# Fitting a minibinder to a Knr4/Smi1-like domain

A binding site built from exposed hydrophobic side chains, loop backbone and acidic residues poses a mixed chemical problem. A partner must cover the greasy surface without stranding polar groups that were previously satisfied by water. The site considered here belonged to a Knr4/Smi1-like domain-containing protein from Planctopirus hydrillae, and the partner was a 65-residue helical minibinder.

Target sequence: MEHLVLHEGASVAAIAEIECHLGKSLPALYVELMIRSSGIEGFLGEAEYLTLWPLENLVELNEGYGVCHFAPGIWLFGSNGGGTGYGFDLRRDGMPVVEAPFIGLSLDEVVPRGNSFGEFLRSLQSG

Starting binder: SASPALIEESVRLLMEQGLSEESARKLVAFHLSLHPFIGPDEMRSTFSDPEVVRRLRKQYEKAQQ

All structures and outcomes below were computed at the modelled interface, and none was measured. Each round mutated the current lead, and the mutations were carried forward only if the variant replaced it. Every residue mentioned with a number of 63 or below belongs to the binder, and those with higher numbers belong to the target.

## Helix 4 and the residues around I103

Round 1 introduced R55N + A63Q. In helix 4, R55 had packed against the target's P101, G104 and E109 and hydrogen-bonded to the I103 backbone, while A63 rested on F70. The pair was predicted to weaken binding greatly. No reliable complex emerged, perhaps because asparagine lacked arginine's reach or glutamine crowded F70.

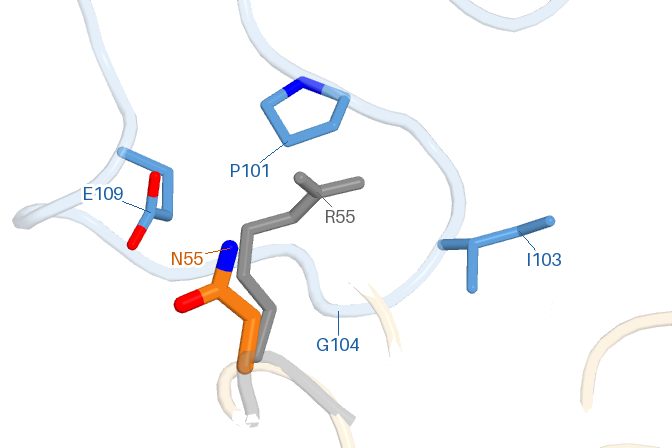
R55N is overlaid on the earlier pose near P101, I103, G104 and E109, with the old side chain gray, the new one orange and target residues blue. Throughout, dashed lines are the polar contacts of just the one model drawn; a bond that most other predictions lack is treated as absent in the text.

Round 2 tried E42A + A63M, changing a helix 3 glutamate that grazed I103 and the alanine on F70. Compared with the current lead, it produced much looser predicted binding. Its placement was uncertain, but methionine may have been too large for alanine's space.

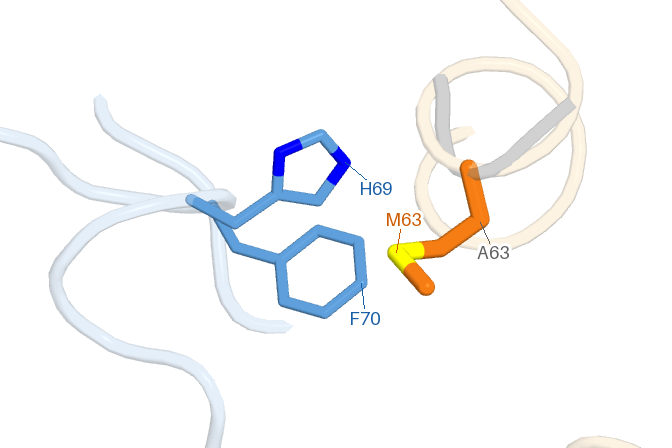
A63M is overlaid on the earlier pose beside the target's H69 and F70.

Round 3 combined H35F + K58M. The loop residue H35 had lain against Y65, F102 and I103, and K58 had formed a salt bridge with D108. With these mutations in place, the modelled engagement was far worse. The model settled on no clear pose. Methionine could not preserve the charge pair, although the two effects were inseparable.

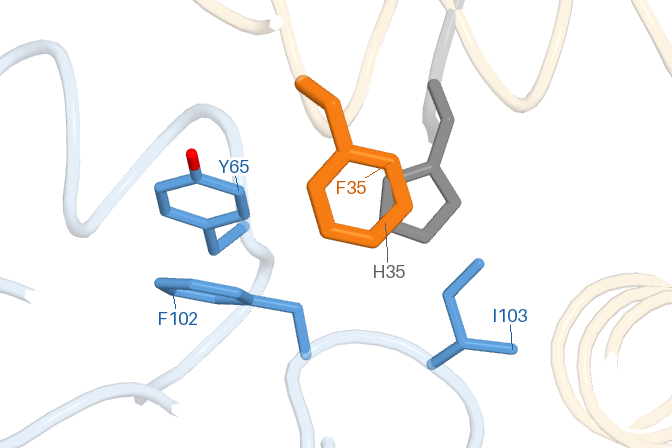
H35F is shown with the target's Y65, F102 and I103.

Round 4 made I38L + A63R, at a loop residue that brushed I103 and again at the alanine facing F70. Predicted affinity fell sharply, leaving no dependable structure. The leucine swap was conservative, so the bulky arginine was the likelier cause.

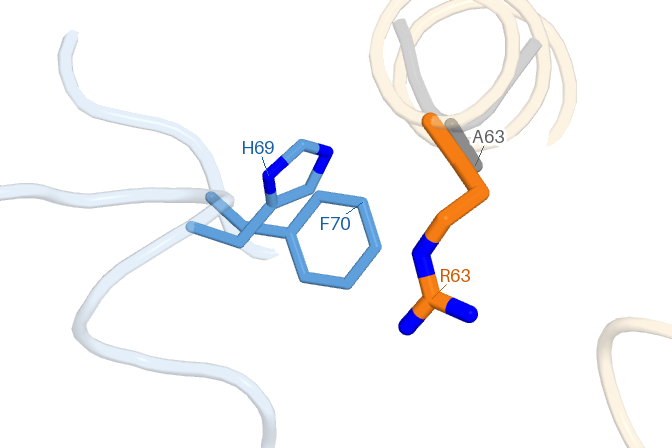
A63R is shown beside the target's H69 and F70.

Round 5 introduced L19M + F37D + E42R. Neither L19 nor F37, both in loops, had touched the target consistently, and E42 had only skimmed I103. The variant was predicted to bind more tightly and became the current lead. R42 now packed on I103, while M19 and D37 remained without steady contacts. Arginine's long hydrocarbon stem plausibly covered the isoleucine better, though the other mutations may have contributed.

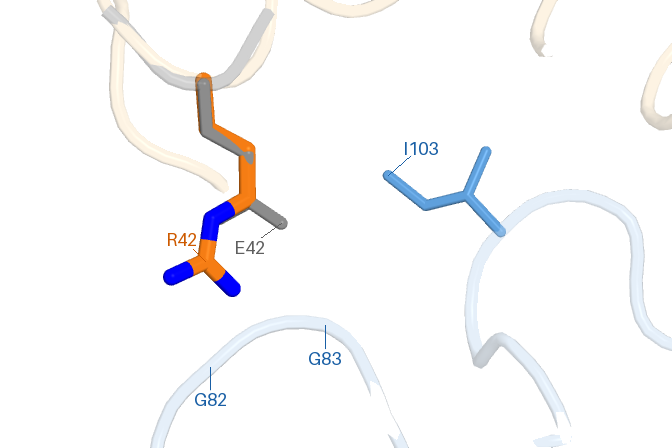
E42R is shown with the target's G82, G83 and I103.

Round 6 tested T46L + K62M. T46 by then made only a glancing contact with I103, and K62 lay on F70. The variant was dropped, with far worse predicted binding and no trustworthy pose. Both replacements were more hydrophobic, suggesting that greasiness alone was insufficient.

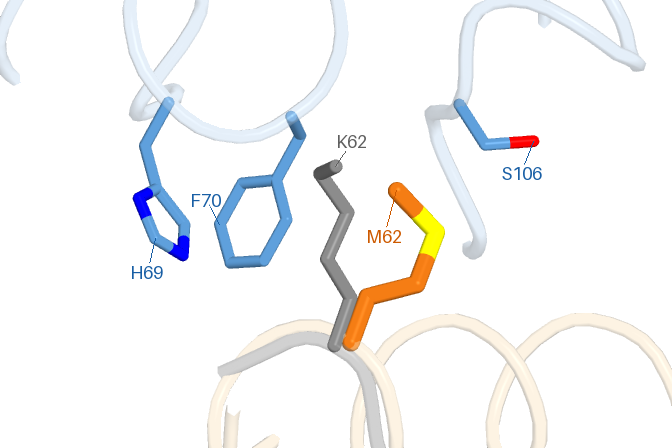
K62M is shown near the target's H69, F70 and S106.

## The hydrophobic patch and its F70 edge

Round 7 paired H31L + H35F. H31, in helix 2, had packed on I103, and H35 on Y65, F102 and I103. The calculations predicted stronger binding, and this became the current lead. L31 and F35 kept the same partners, although hydrogen bonds from R55 to the I103 backbone and from Q59 to the L105 backbone disappeared. Nonpolar side chains probably suited this patch better than histidines, whose nitrogens are costly to bury. Since H35F had also appeared in round 3, that loss more likely reflected K58M or the absence of the mutations added since.

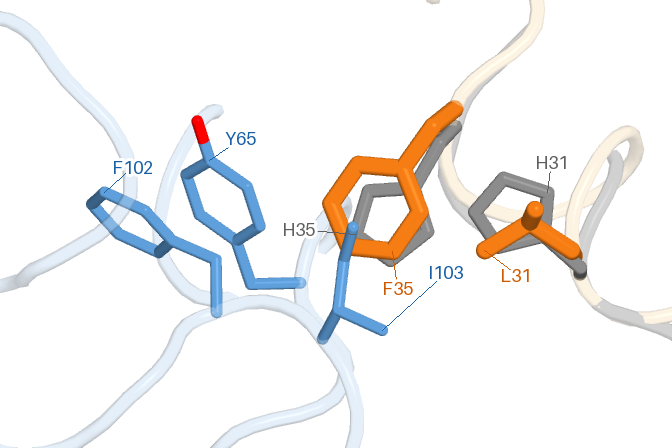
H35F + H31L are shown against the target's Y65, F102 and I103.

Round 8 made R42K + A63I, where arginine had covered I103 and alanine had met F70. Relative to the current lead, computed binding was much looser. K42 merely grazed G83 and I103. I63 still touched F70, but K62 lost both its packing there and a backbone hydrogen bond to H69. The hydrogen bonds lost in round 7 returned, evidently without compensating. The branched isoleucine may have displaced the helix end.

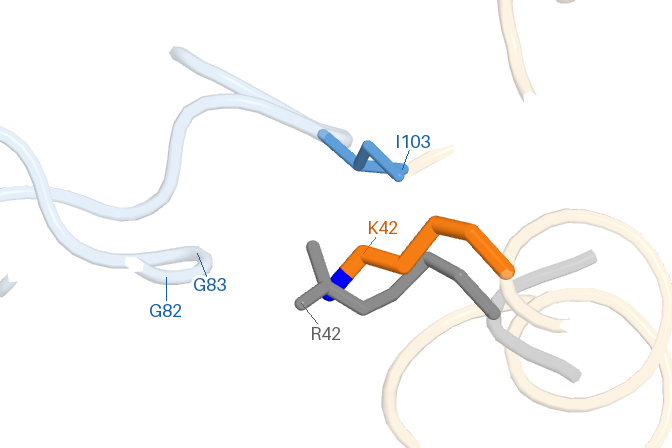
R42K is shown with the target's G82, G83 and I103.

Round 9 tried V52Y + A63N. V52 had lightly touched I103, and A63 sat on F70. With both in place, the target was predicted to be engaged far less well. Yet Y52 packed on I103 and N63 on F70, so the contacts did not explain the loss.

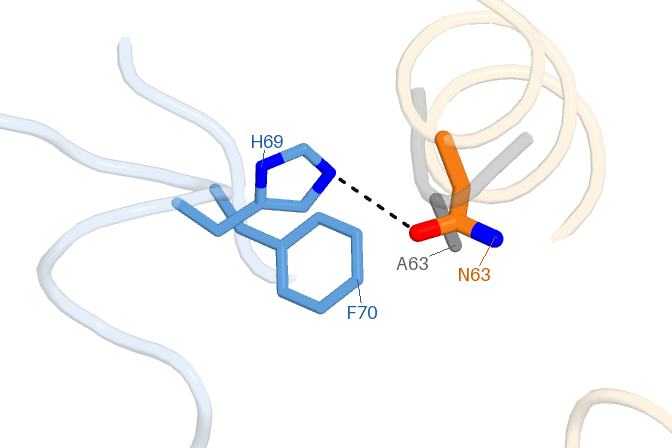
A63N is shown beside the target's H69 and F70.

Round 10 combined F35M + Q59R. F35 had covered Y65, F102 and I103, while Q59 had packed on F70, G104 and L105 and hydrogen-bonded to the G104 backbone. Computed affinity dropped steeply, and the pose was unresolved. Losing either the flat ring or the snugly placed amide could have been responsible.

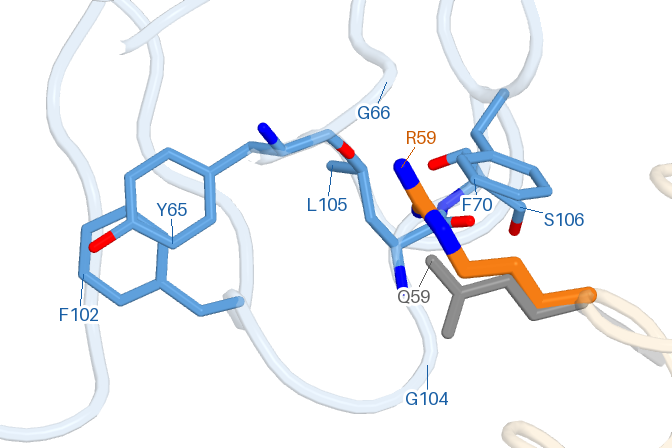
Q59R is overlaid on the earlier pose among target residues including F70, G104 and L105.

Round 11 introduced K58Y + Q59Y + K62Q. These helix 4 positions had supplied, respectively, the D108 salt bridge, the G104 hydrogen bond, and contacts with H69 and F70. The model judged binding likely to be far looser and could not place the binder reliably. The tyrosines removed a charge and probably crowded the target's loop.

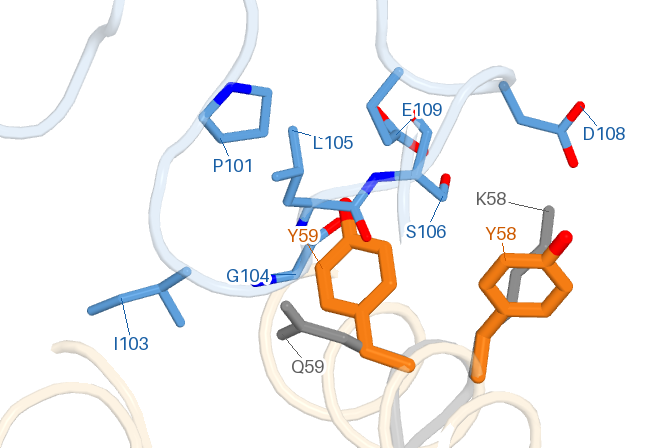
Q59Y + K58Y are overlaid on the earlier pose near target residues including G104, L105 and D108.

Round 12 tested F35L + K58E, replacing the ring on the hydrophobic patch and the lysine paired with D108. This variant was discarded because its predicted binding was much worse. No convincing complex formed. Glutamate would be expected to repel D108, and leucine offered less surface than phenylalanine.

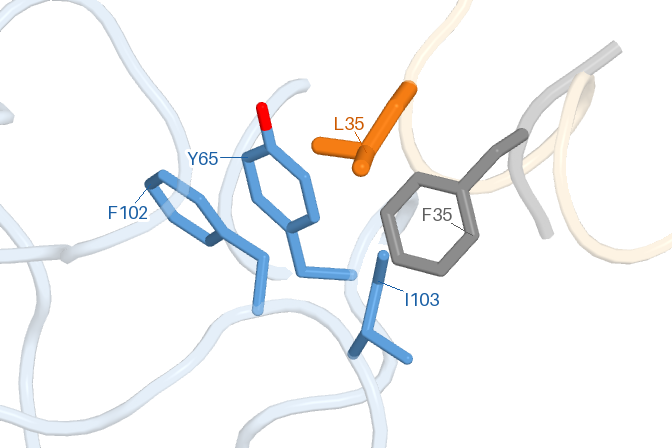
F35L is shown with the target's Y65, F102 and I103.

Round 13 made F35I + R54S + A63R. The original residues had contacted the hydrophobic patch, formed a salt bridge with E109, and rested on F70, respectively. The screen predicted a large loss of binding, with no credible pose. Ring removal, charge loss and crowding were all possible causes.

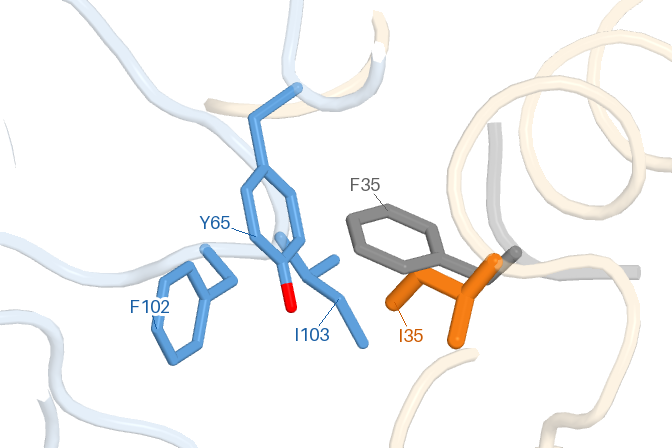
F35I is overlaid on the earlier pose against the target's Y65, F102 and I103.

## Helix 2 and the flanking contacts

Round 14 tried L34I + T46V + L56K. L34 had packed on F70, T46 had brushed I103, and L56 had brushed I103 and G104. Against the current lead, the combination gave much looser predicted binding. Its geometry was indeterminate, but lysine may have brought charge into a nonpolar space, and isoleucine's early branch may have fitted helix 2 poorly.

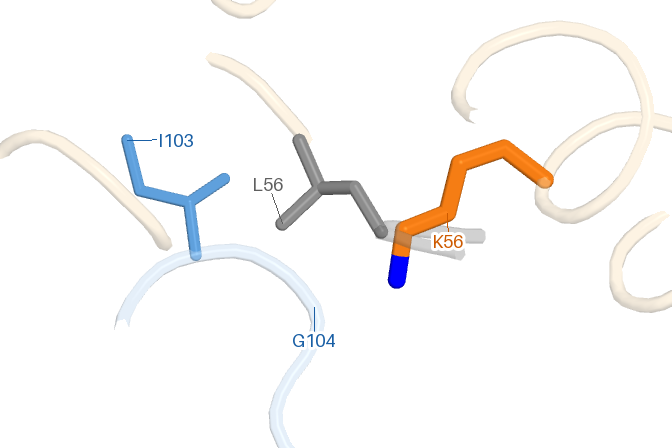
L56K is overlaid on the earlier pose near the target's I103 and G104.

Round 15 paired L34M + E51S. L34 lay on F70, while E51, initially near the like-charged E109, no longer had a steady contact. With these mutations, modelled engagement improved, and the variant became the current lead. M34 reached Y65 as well as F70, and S51 made no lasting contact. R55 regained its hydrogen bond to the I103 backbone, although the R54–E109 salt bridge and the packing of F30 on F70 and Q59 on L105 were lost. Flexible methionine plausibly fitted both rings, while removing glutamate may have eased repulsion.

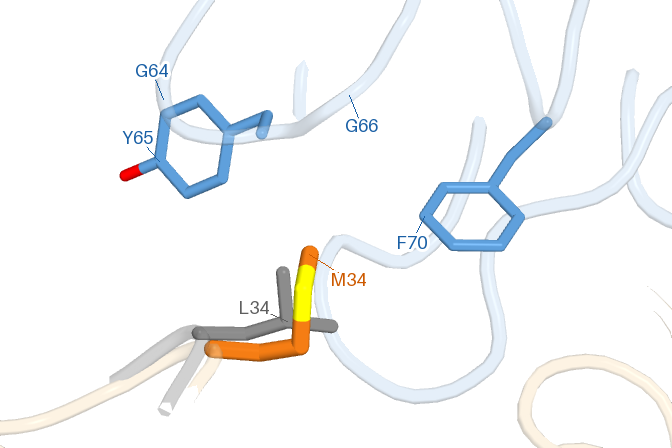
L34M is shown with the target's G64, Y65, G66 and F70.

Round 16 introduced R42Q + V52I + K62P. R42 had packed on I103, V52 had grazed it, and K62 had held H69 and F70. Predicted affinity went far down. Q42 and I52 only skimmed I103, P62 had no steady contact, and A63 left F70, although F30 and Q59 recovered their lost packing. Proline, lacking a backbone NH, probably distorted the helix end.

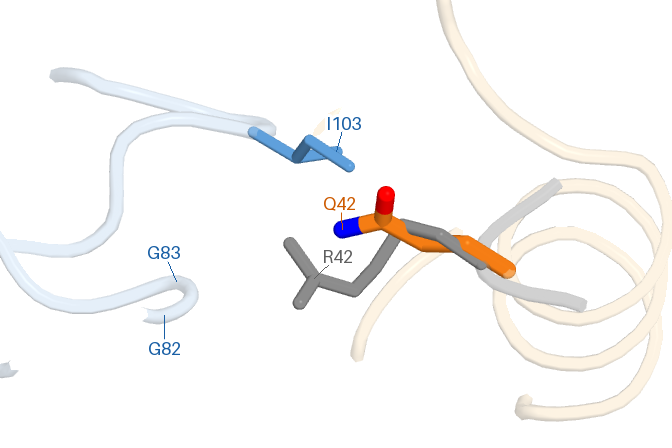
R42Q is shown with the target's G82, G83 and I103.

Round 17 combined M34N + R42K + K62H, altering the contacts with Y65 and F70, with I103, and with H69 and F70, respectively. Binding was computed to be much weaker. N34 and K42 disengaged, while H62 packed on H69 and F70 without the backbone hydrogen bond. R55 traded P101 and the I103 backbone for bonds to G104 and E109, Q59 bonded to the F102 backbone, and K58 lost D108. The binder apparently shifted, perhaps because its hydrophobic coverage had shrunk.

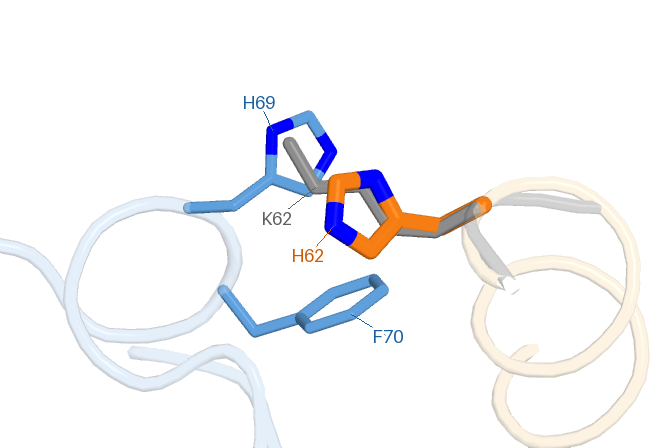
K62H is shown beside the target's H69 and F70, with the old binder overlaid on the new pose.

Round 18 tested F35Y + R42K + Q59T. F35 had covered the hydrophobic patch, R42 had lain on I103, and Q59 had bonded to G104. The variant was set aside, with far poorer predicted binding and no well-defined pose. Tyrosine may have buried an unsatisfied hydroxyl, and threonine was probably too short to replace glutamine.

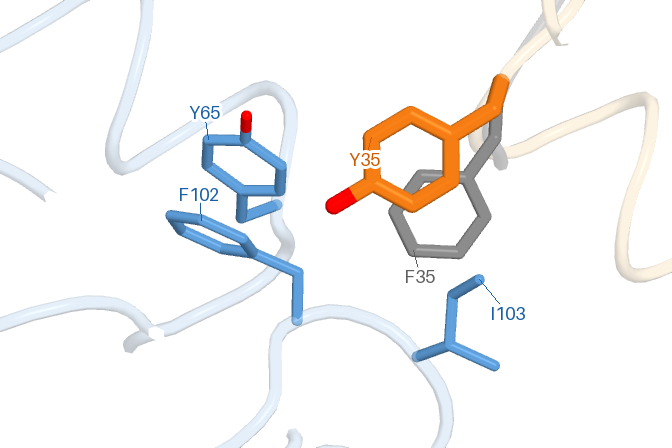
F35Y is overlaid on the earlier pose against the target's Y65, F102 and I103.

Round 19 made K58M + K62E + A63Q, changing the D108 salt bridge and the helix end against H69 and F70. The calculations predicted greatly weakened binding and left the pose in doubt. Replacing the lysines probably made the helix a poorer match for the acidic surface, and glutamine again added bulk beside F70.

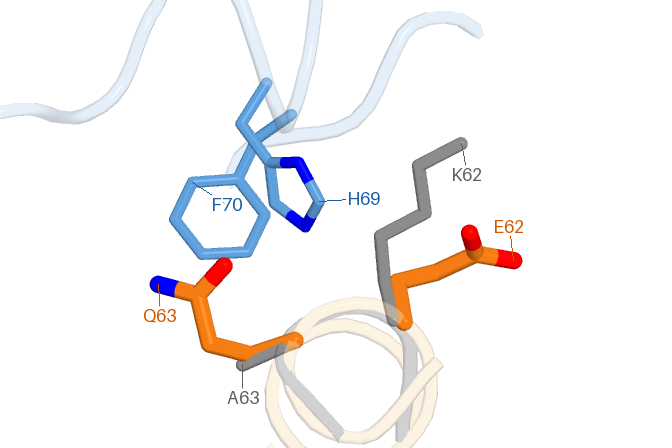
K62E + A63Q are overlaid on the earlier pose beside the target's H69 and F70.

## What the target favors

The best design came from round 15 and carried L19M + H31L + L34M + H35F + F37D + E42R + E51S. It was predicted to bind far better than the starting design, with a confidently modelled interface.

Final binder: SASPALIEESVRLLMEQGMSEESARKLVAFLLSMFPDIGPDRMRSTFSDPSVVRRLRKQYEKAQQ

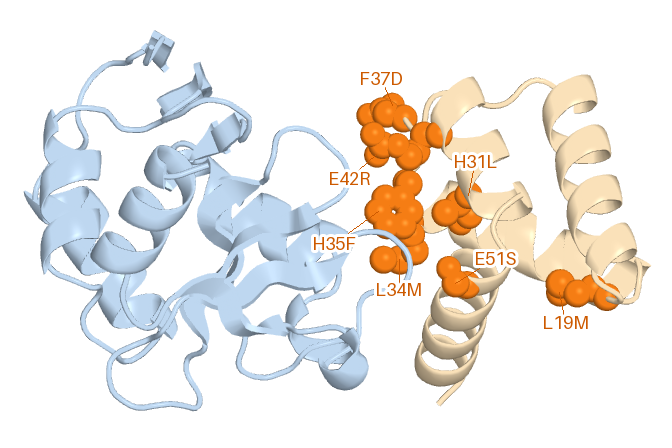
The final complex is shown with the target pale blue, the binder pale orange and side chains that differ from the start as orange spheres.

Because mutations always came in groups, each positional preference remained an inference. The predictions favored nonpolar coverage of the target's hydrophobic patch, with L31 on I103, M34 across Y65 and F70, and F35 against Y65, F102 and I103. Arginine at position 42 covered I103 better than lysine or glutamate did, and better than glutamine.

Along helix 4, they favored long polar side chains: R55 and Q59 for the backbone of I103 and G104, K58 for the charge of D108, and K62 against H69 and F70. The R54 salt bridge appeared dispensable. The predictions argued against enlarging A63, exchanging the ring at F35 for an aliphatic side chain or tyrosine, removing the charge at position 58, and replacing Q59 or K62.